The target is a DUF2750 domain-containing protein from Gammaproteobacteria.

Target sequence, possibly a single domain: MSVEIIGDREFITSVQGQDGVWVLMAGQSLYALPAEGGRALPVWSSAEKAEVFAENLNQRGLSPVFVPMSNFLGADWLGSSSLQIVDVLASPRYGQESLTYTADELRAKLKT

Starting nanobody, numbered sequentially like the target: EVQLVESGGGLVQAGGSLRLSCVASGITVDNVAMAWYRQPPGNERDWVATIANLYTKLADSVKGRFTVSRDNAKNTLYLQMNSLEPEDTATYYCWDDGNEIWGQGTLVTVSS

Co-folded model of the target and the binder:
Amino acid sequence: MSVEIIGDREFITSVQGQDGVWVLMAGQSLYALPAEGGRALPVWSSAEKAEVFAENLNQRGLSPVFVPMSNFLGADWLGSSSLQIVDVLASPRYGQESLTYTADELRAKLKT
Amino acid sequence: EVQLVESGGGLVQAGGSLRLSCVASGITVDNVAMAWYRQPPGNERDWVATIANLYTKLADSVKGRFTVSRDNAKNTLYLQMNSLEPEDTATYYCWDDGNEIWGQGTLVTVSS
């Protein structure tokens, strides 16, 4: 079983267990990356993982914010026309390529 | 002050290759999300590629032909363009997502 497959199960299980995901924000500014047709959103399975990641960025003021699963899957986040989230990066670690889902893939996985 | 300076553009025959450079000052390219955009003559800027510590992605139209990389020692972002096609003709811009700064652009012309 590949490292990506193992990481996929651990991420999905963790976010389902806590019923939500962590994102990074600086005030009202969401940390996200340019992508085709929208933004790629990093999310974490714990506040600690998000904090460790933020400590390595040259972008101060980022703090973990919890997003309940119902909000995350709904019109305020993955369904948001204003955020236009096209990709989700699962618990990325600084200096490493992350496990990536499309928004549609992740919605499907989290609904099961 | 953050500055981005692109270079490496020019005239090339279809099927040829070019490597574009974006030299940054006032930031460290390793710690920020950087992107390449291009603006075909008479059109709007289109996203081409994103490179960040956690995420590297290219537009579907250039996937398999272009690669993006960086050299931290030279504080430089690269776009390697292979198998160039006339529709790749555009001014290519480097983008610093964190500071919302554009470079001046470098013109790539691909002839038949």

All structures here are computed, and each effect comes from comparing predicted interfaces, not from measurement.

## Trial 1: A59N

A59N places a polar amide in the binder's CDR2. The starting design, which is the first baseline, has no reliable pose, so A59 has no assignable partners. Swapped into the baseline, the change is predicted to impair binding. The variant is no easier to place, leaving no contacts to explain the result, and A59 stays.

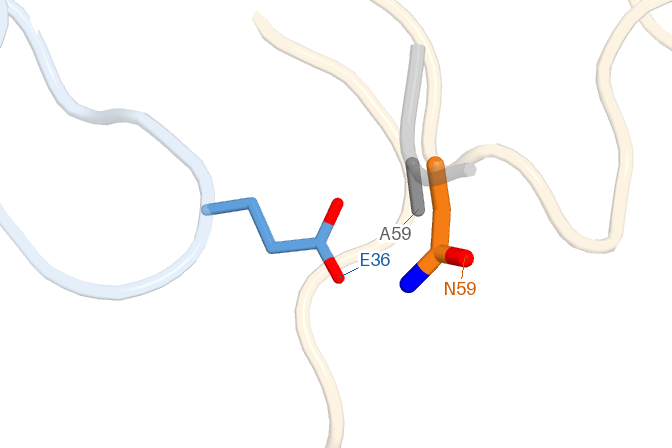
Binder change A59N near target E36, with the old side chain gray, the new one orange and target residues blue. Only one of the repeated predictions is pictured each time, with dashes for its possible hydrogen bonds; some don't hold up in repeat predictions, and the text doesn't count them.

## Trial 2: T56I

T56I removes a hydroxyl from a CDR2 residue whose partners are likewise undefined. Compared with the baseline, it is predicted to preserve affinity. The pose remains uncertain, so the tie says little about this position, and T56 is kept.

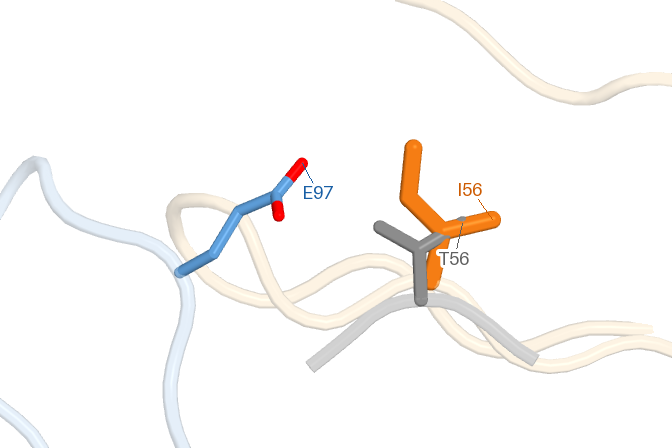
Binder change T56I near target E97.

## Trial 3: N31D

N31D adds negative charge to CDR1, where N31 has no dependable contacts. After the change, the predicted affinity is about the same. D31 only grazes target Y94, probably too lightly to matter, and is not adopted.

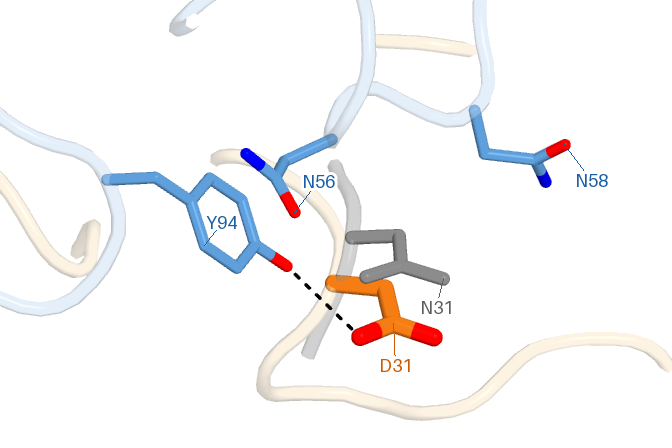
Binder change N31D with target N56, N58 and Y94.

## Trial 4: A52L

A52L enlarges a small CDR2 side chain in the still unplaced binder. The variant's computed affinity is higher than the baseline's. A defined pose emerges, with L52 against target L33 and F53. Leucine probably reaches a hydrophobic patch that alanine is too short to cover, giving the binder an anchor. This design becomes the baseline.

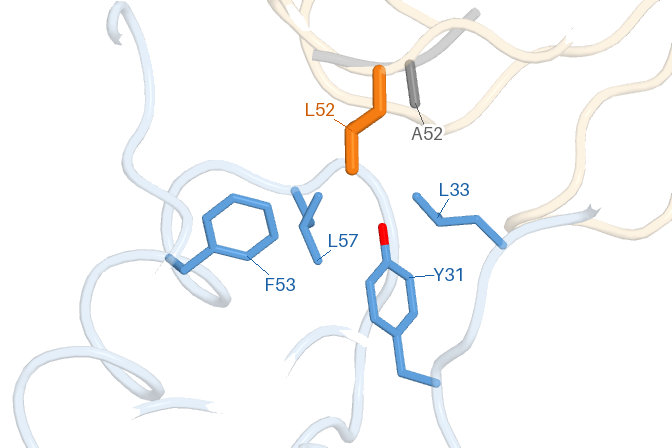
Binder change A52L with target Y31, L33, F53 and L57.

## Trial 5: Y55F

Y55F strips the hydroxyl from a CDR2 ring that rests on target L33 and L89. Swapped into the baseline, it leaves predicted binding essentially unaltered. F55 keeps both partners, suggesting that the ring matters more than the hydroxyl. Binder I27, D30 and N53 lose contacts with target N58, Y94 and R93, respectively, at no evident cost. Y55 stays.

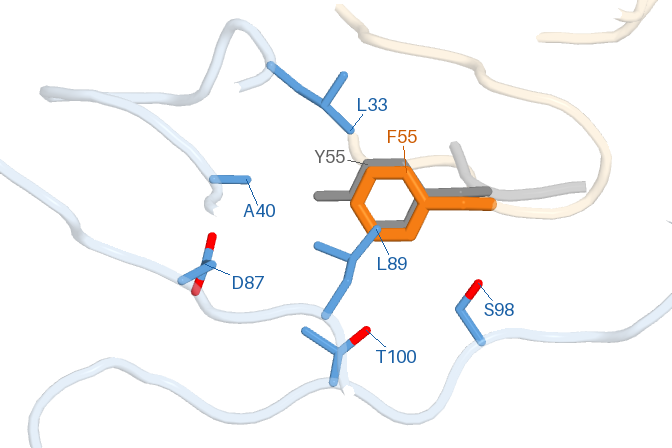
Binder change Y55F with target L33, L89 and nearby residues.

## Trial 6: D30F

D30F replaces a CDR1 aspartate that hydrogen-bonds to target Y94 and lies against it. The change is predicted to reduce affinity sharply relative to the baseline. No reliable pose survives. A large nonpolar ring may not fit where the small polar residue meets Y94, and D30 is retained.

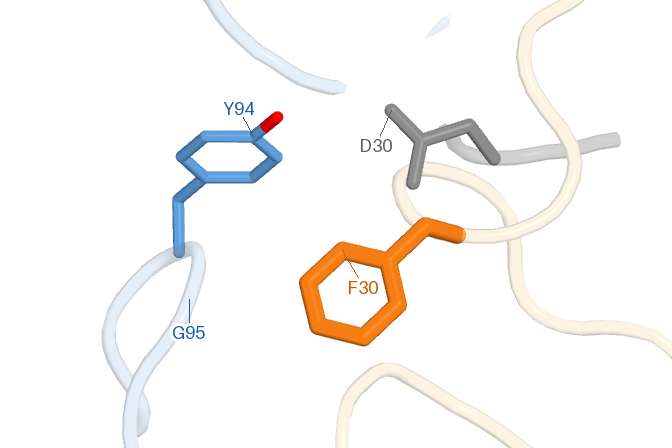
Binder change D30F with target Y94 and G95.

## Trial 7: N53I

In CDR2, N53 hydrogen-bonds to the backbone of target R93 and G95 and leans on Y94. After N53I, the predicted affinity is much lower. The binder can no longer be placed with confidence. Isoleucine has no side-chain group for hydrogen bonding, and its branch close to the main chain may also crowd the target loop. N53 stays.

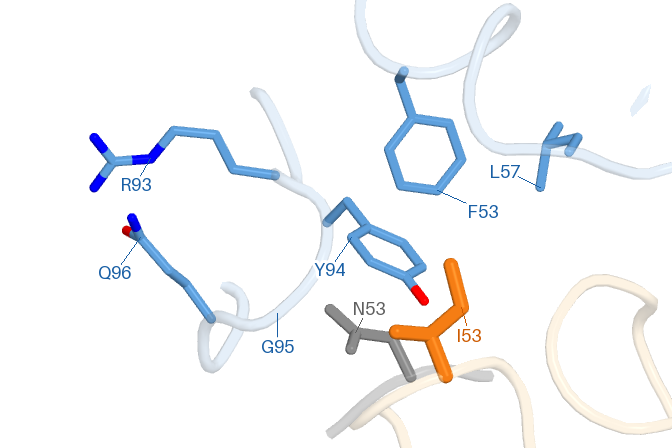
Binder change N53I with target R93, Y94, G95 and nearby residues.

## Trial 8: L54P

L54P puts proline into CDR2, where L54 lies along target G95, Q96 and E97. The variant's modelled affinity is lower than the baseline's. P54 touches the same residues, but contacts shift elsewhere. Binder N31 and N53 gain backbone hydrogen bonds with target Y94 and G95, and binder A35 meets target P34, while the contacts lost in trial 5 disappear again. These shifts do not clearly explain the decline; proline's rigidity may suit the loop poorly. The change is dropped.

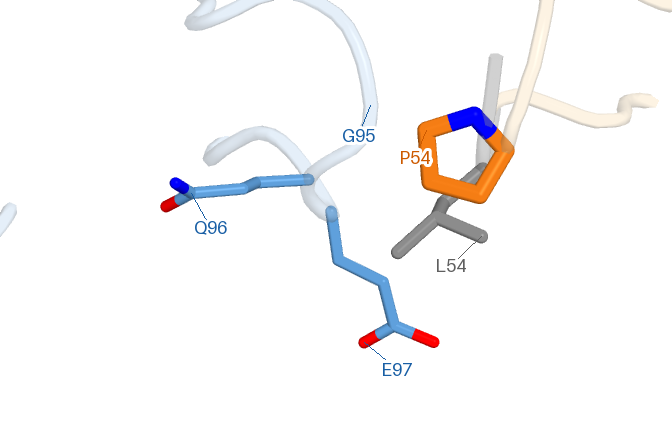
Binder change L54P with target G95, Q96 and E97.

## Trial 9: N53Q

N53Q lengthens the amide side chain that touches target Y94 and bonds to the R93 and G95 backbone. Swapped into the baseline, it makes little difference to predicted binding. Q53 keeps Y94 and the G95 bond, which suggests that the R93 bond is dispensable. So, apparently, are binder I27's contact with target N58 and binder N31's bond to target N56, both lost here. The baseline keeps N53.

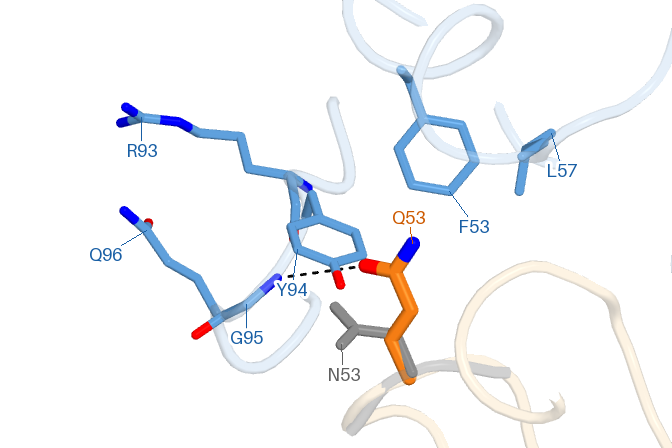
Binder change N53Q with target R93, Y94, G95 and nearby residues.

## Trial 10: L52Y

L52Y puts an aromatic ring where leucine meets target L33 and F53. Compared with the baseline, it is predicted to reduce affinity greatly. The pose becomes unreliable. Tyrosine may be too bulky for the patch or bury its hydroxyl without a partner, so enlarging this residue seems to help only up to a point. L52 remains.

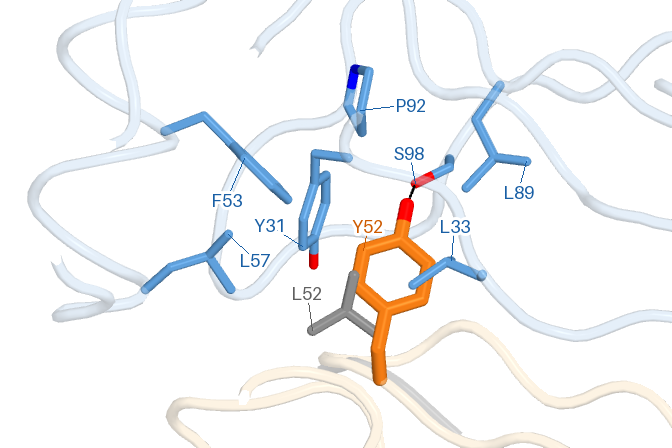
Binder change L52Y with target L33, F53 and surrounding residues.

## Trial 11: N53V

N53V sets a compact hydrocarbon in place of the amide that engages target R93, Y94 and G95. After the change, the computed affinity is far lower. As with isoleucine, no credible pose is found. Valine is about the size of asparagine, so lost hydrogen bonding or the branched shape is a likelier cause than bulk. It is discarded.

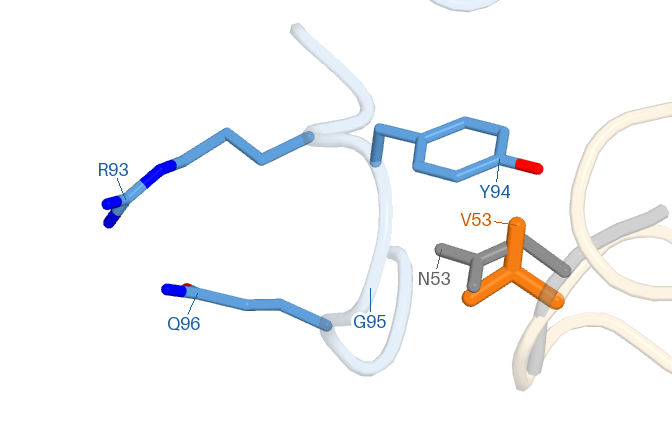
Binder change N53V with target R93, Y94, G95 and Q96.

## Trial 12: N53T

N53T offers a hydroxyl to the same target loop, where asparagine bonds to R93 and G95 and touches Y94. The variant's predicted affinity is lower than the baseline's. T53 holds a pose against Y94 but makes neither hydrogen bond, and binder I27 and N31 lose the same contacts as with glutamine. Since glutamine is tolerated, the missing G95 bond is a plausible cause. N53 stays.

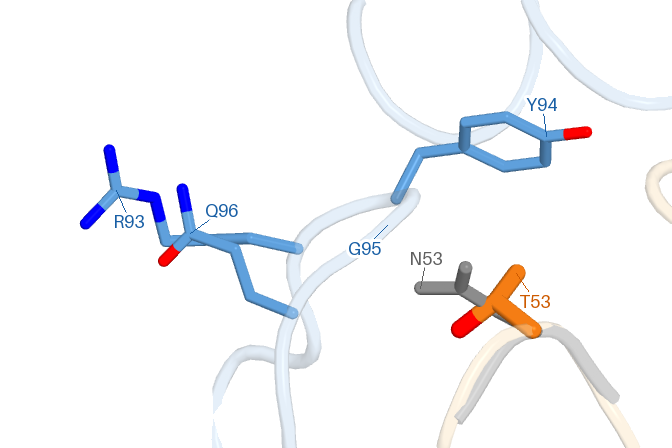
Binder change N53T with target R93, Y94, G95 and Q96.

## Trial 13: G98A

G98A adds a methyl group in CDR3, where glycine only brushes target Q59. Swapped into the baseline, it boosts predicted binding. A98 now sits against Q59, and binder A35 gains a contact with target P34, although the contacts lost in trial 5 go here too. The methyl may fill a small gap while making the loop less flexible. A98 joins L52 in the baseline.

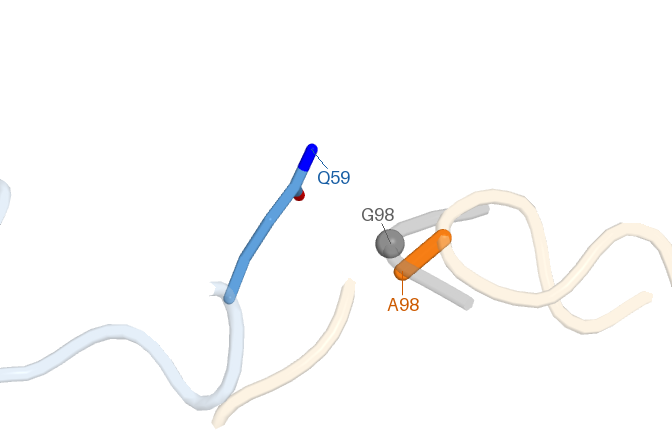
Binder change G98A with target Q59.

## Trial 14: N53V with A98 present

N53V is now made in the updated baseline, where N53 touches target Y94 and bonds to the G95 backbone. It is predicted to reduce affinity severely. The pose again loses definition, so the CDR3 gain apparently cannot make up for the missing amide. N53 is kept.

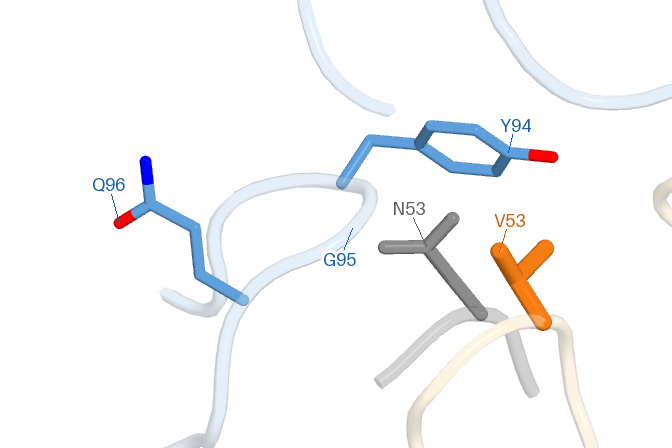
Binder change N53V with target Y94, G95 and Q96.

## Trial 15: N31T

N31T alters a CDR1 residue that touches target N56, L57 and Y94 and shares a backbone-to-backbone hydrogen bond with N58. After the change, the predicted affinity is much higher. T31 keeps that bond and settles against N58, giving up the other contacts. Binder V32 leaves target N58, while binder Y55 reaches target T100. Threonine's branched shape may steady the backbone pairing and seat the binder better, though the contacts alone hardly explain so large a gain. T31 enters the baseline.

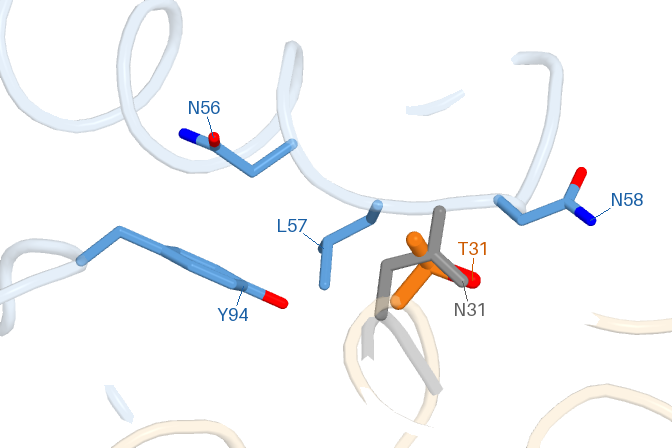
Binder change N31T with target N56, L57, N58 and Y94.

## Trial 16: L54K

L54K introduces a positive charge where leucine now lies on target G95 and Q96. The variant's computed affinity is lower than the baseline's. K54 also reaches target E97 but forms no salt bridge. Binder N53 regains its bond to target R93, while binder L52 and Y55 lose target L57 and T100, respectively. A small shift of CDR2 may cost more in packing than it returns. L54 stays.

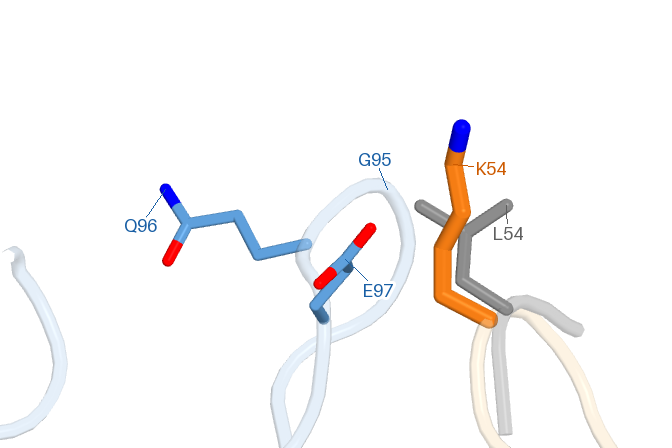
Binder change L54K with target G95, Q96 and E97.

## Trial 17: L52P

L52P replaces the leucine that now contacts target L33, F53 and L57. Swapped into the baseline, it is predicted to impair binding heavily. No trustworthy pose remains. Proline lacks leucine's reach and constrains the backbone, so it probably leaves the patch uncovered and may distort CDR2. L52 is retained.

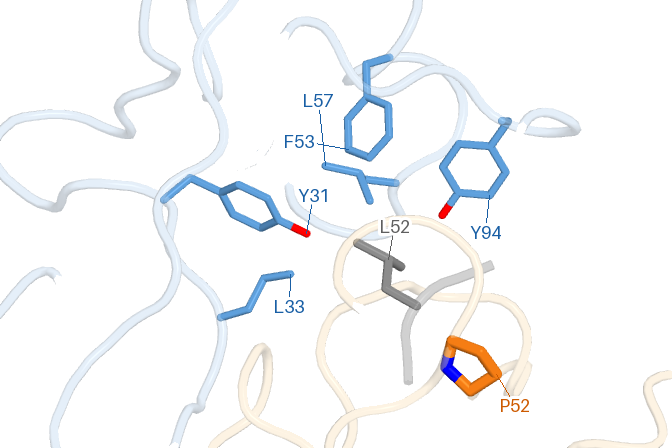
Binder change L52P, laid onto the earlier design's pose, with target Y31, L33, F53, L57 and Y94.

## Trial 18: L54M

L54M gives the residue lying on target G95 and Q96 an unbranched, nonpolar side chain. Compared with the baseline, it is predicted to preserve affinity. M54 keeps both partners and adds E97 without disturbing contacts elsewhere. Flexible methionine appears to fit much as leucine does, and the baseline is unchanged.

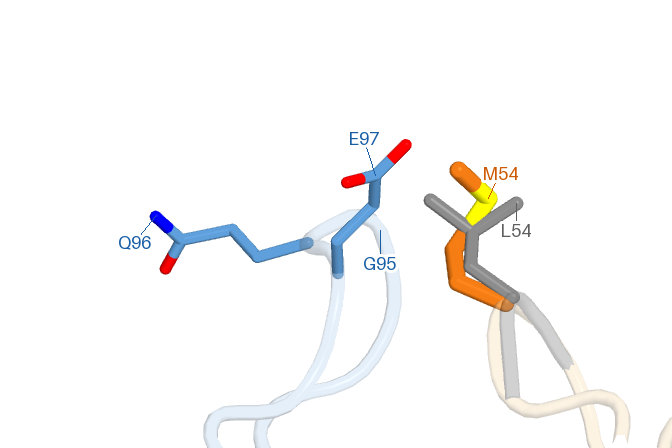
Binder change L54M with target G95, Q96 and E97.

## Trial 19: L54F

L54F puts a rigid ring in place of the leucine on target G95 and Q96. After the change, the predicted affinity is much lower. F54 touches both and E97, with the same gain and losses elsewhere as lysine. The ring may push CDR2 off its packing with target L57 and T100, though the contacts do not show why it fares worse than lysine. L54 stays.

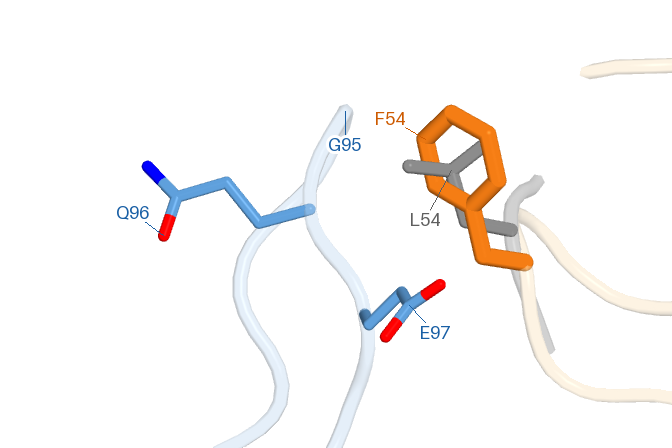
Binder change L54F with target G95, Q96 and E97.

## What the target wants

The best design carries A52L, G98A and N31T. It has a confidently modelled interface and is predicted to bind far better than the start.

Final sequence: EVQLVESGGGLVQAGGSLRLSCVASGITVDTVAMAWYRQPPGNERDWVATILNLYTKLADSVKGRFTVSRDNAKNTLYLQMNSLEPEDTATYYCWDDANEIWGQGTLVTVSS

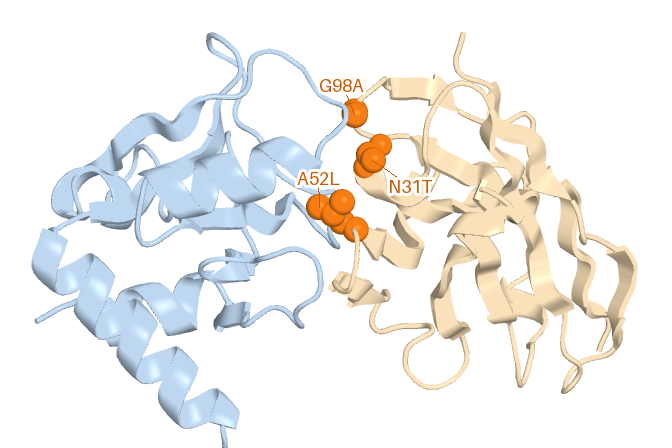
The final complex, with the target pale blue, the binder pale orange and side chains that differ from the start as orange spheres.

The predictions favor an interface centered on CDR2. Binder position 52 suits leucine, against target L33, F53 and L57. Position 53 suits an asparagine or glutamine that can bond to the target G95 backbone. Position 54 takes leucine or methionine, and position 55 an aromatic ring over target L33 and L89. In CDR1, the models favor threonine at 31 beside target N58 and retaining D30 beside Y94. In CDR3 they prefer alanine to glycine at 98.

Other modelled contacts are untested by any change. Binder A35, W47, T50 and D97 gather around target P34, and binder K57 and D97 form salt bridges with target D87 and R39, respectively. Binder D60 makes a backbone hydrogen bond to target E36 despite their like charges.

The predictions argue against phenylalanine at 30, tyrosine or proline at 52, isoleucine, valine or threonine at 53, and proline, lysine or phenylalanine at 54. Overall, they favor moderately sized side chains that fit closely and preserve hydrogen bonds to the target's backbone.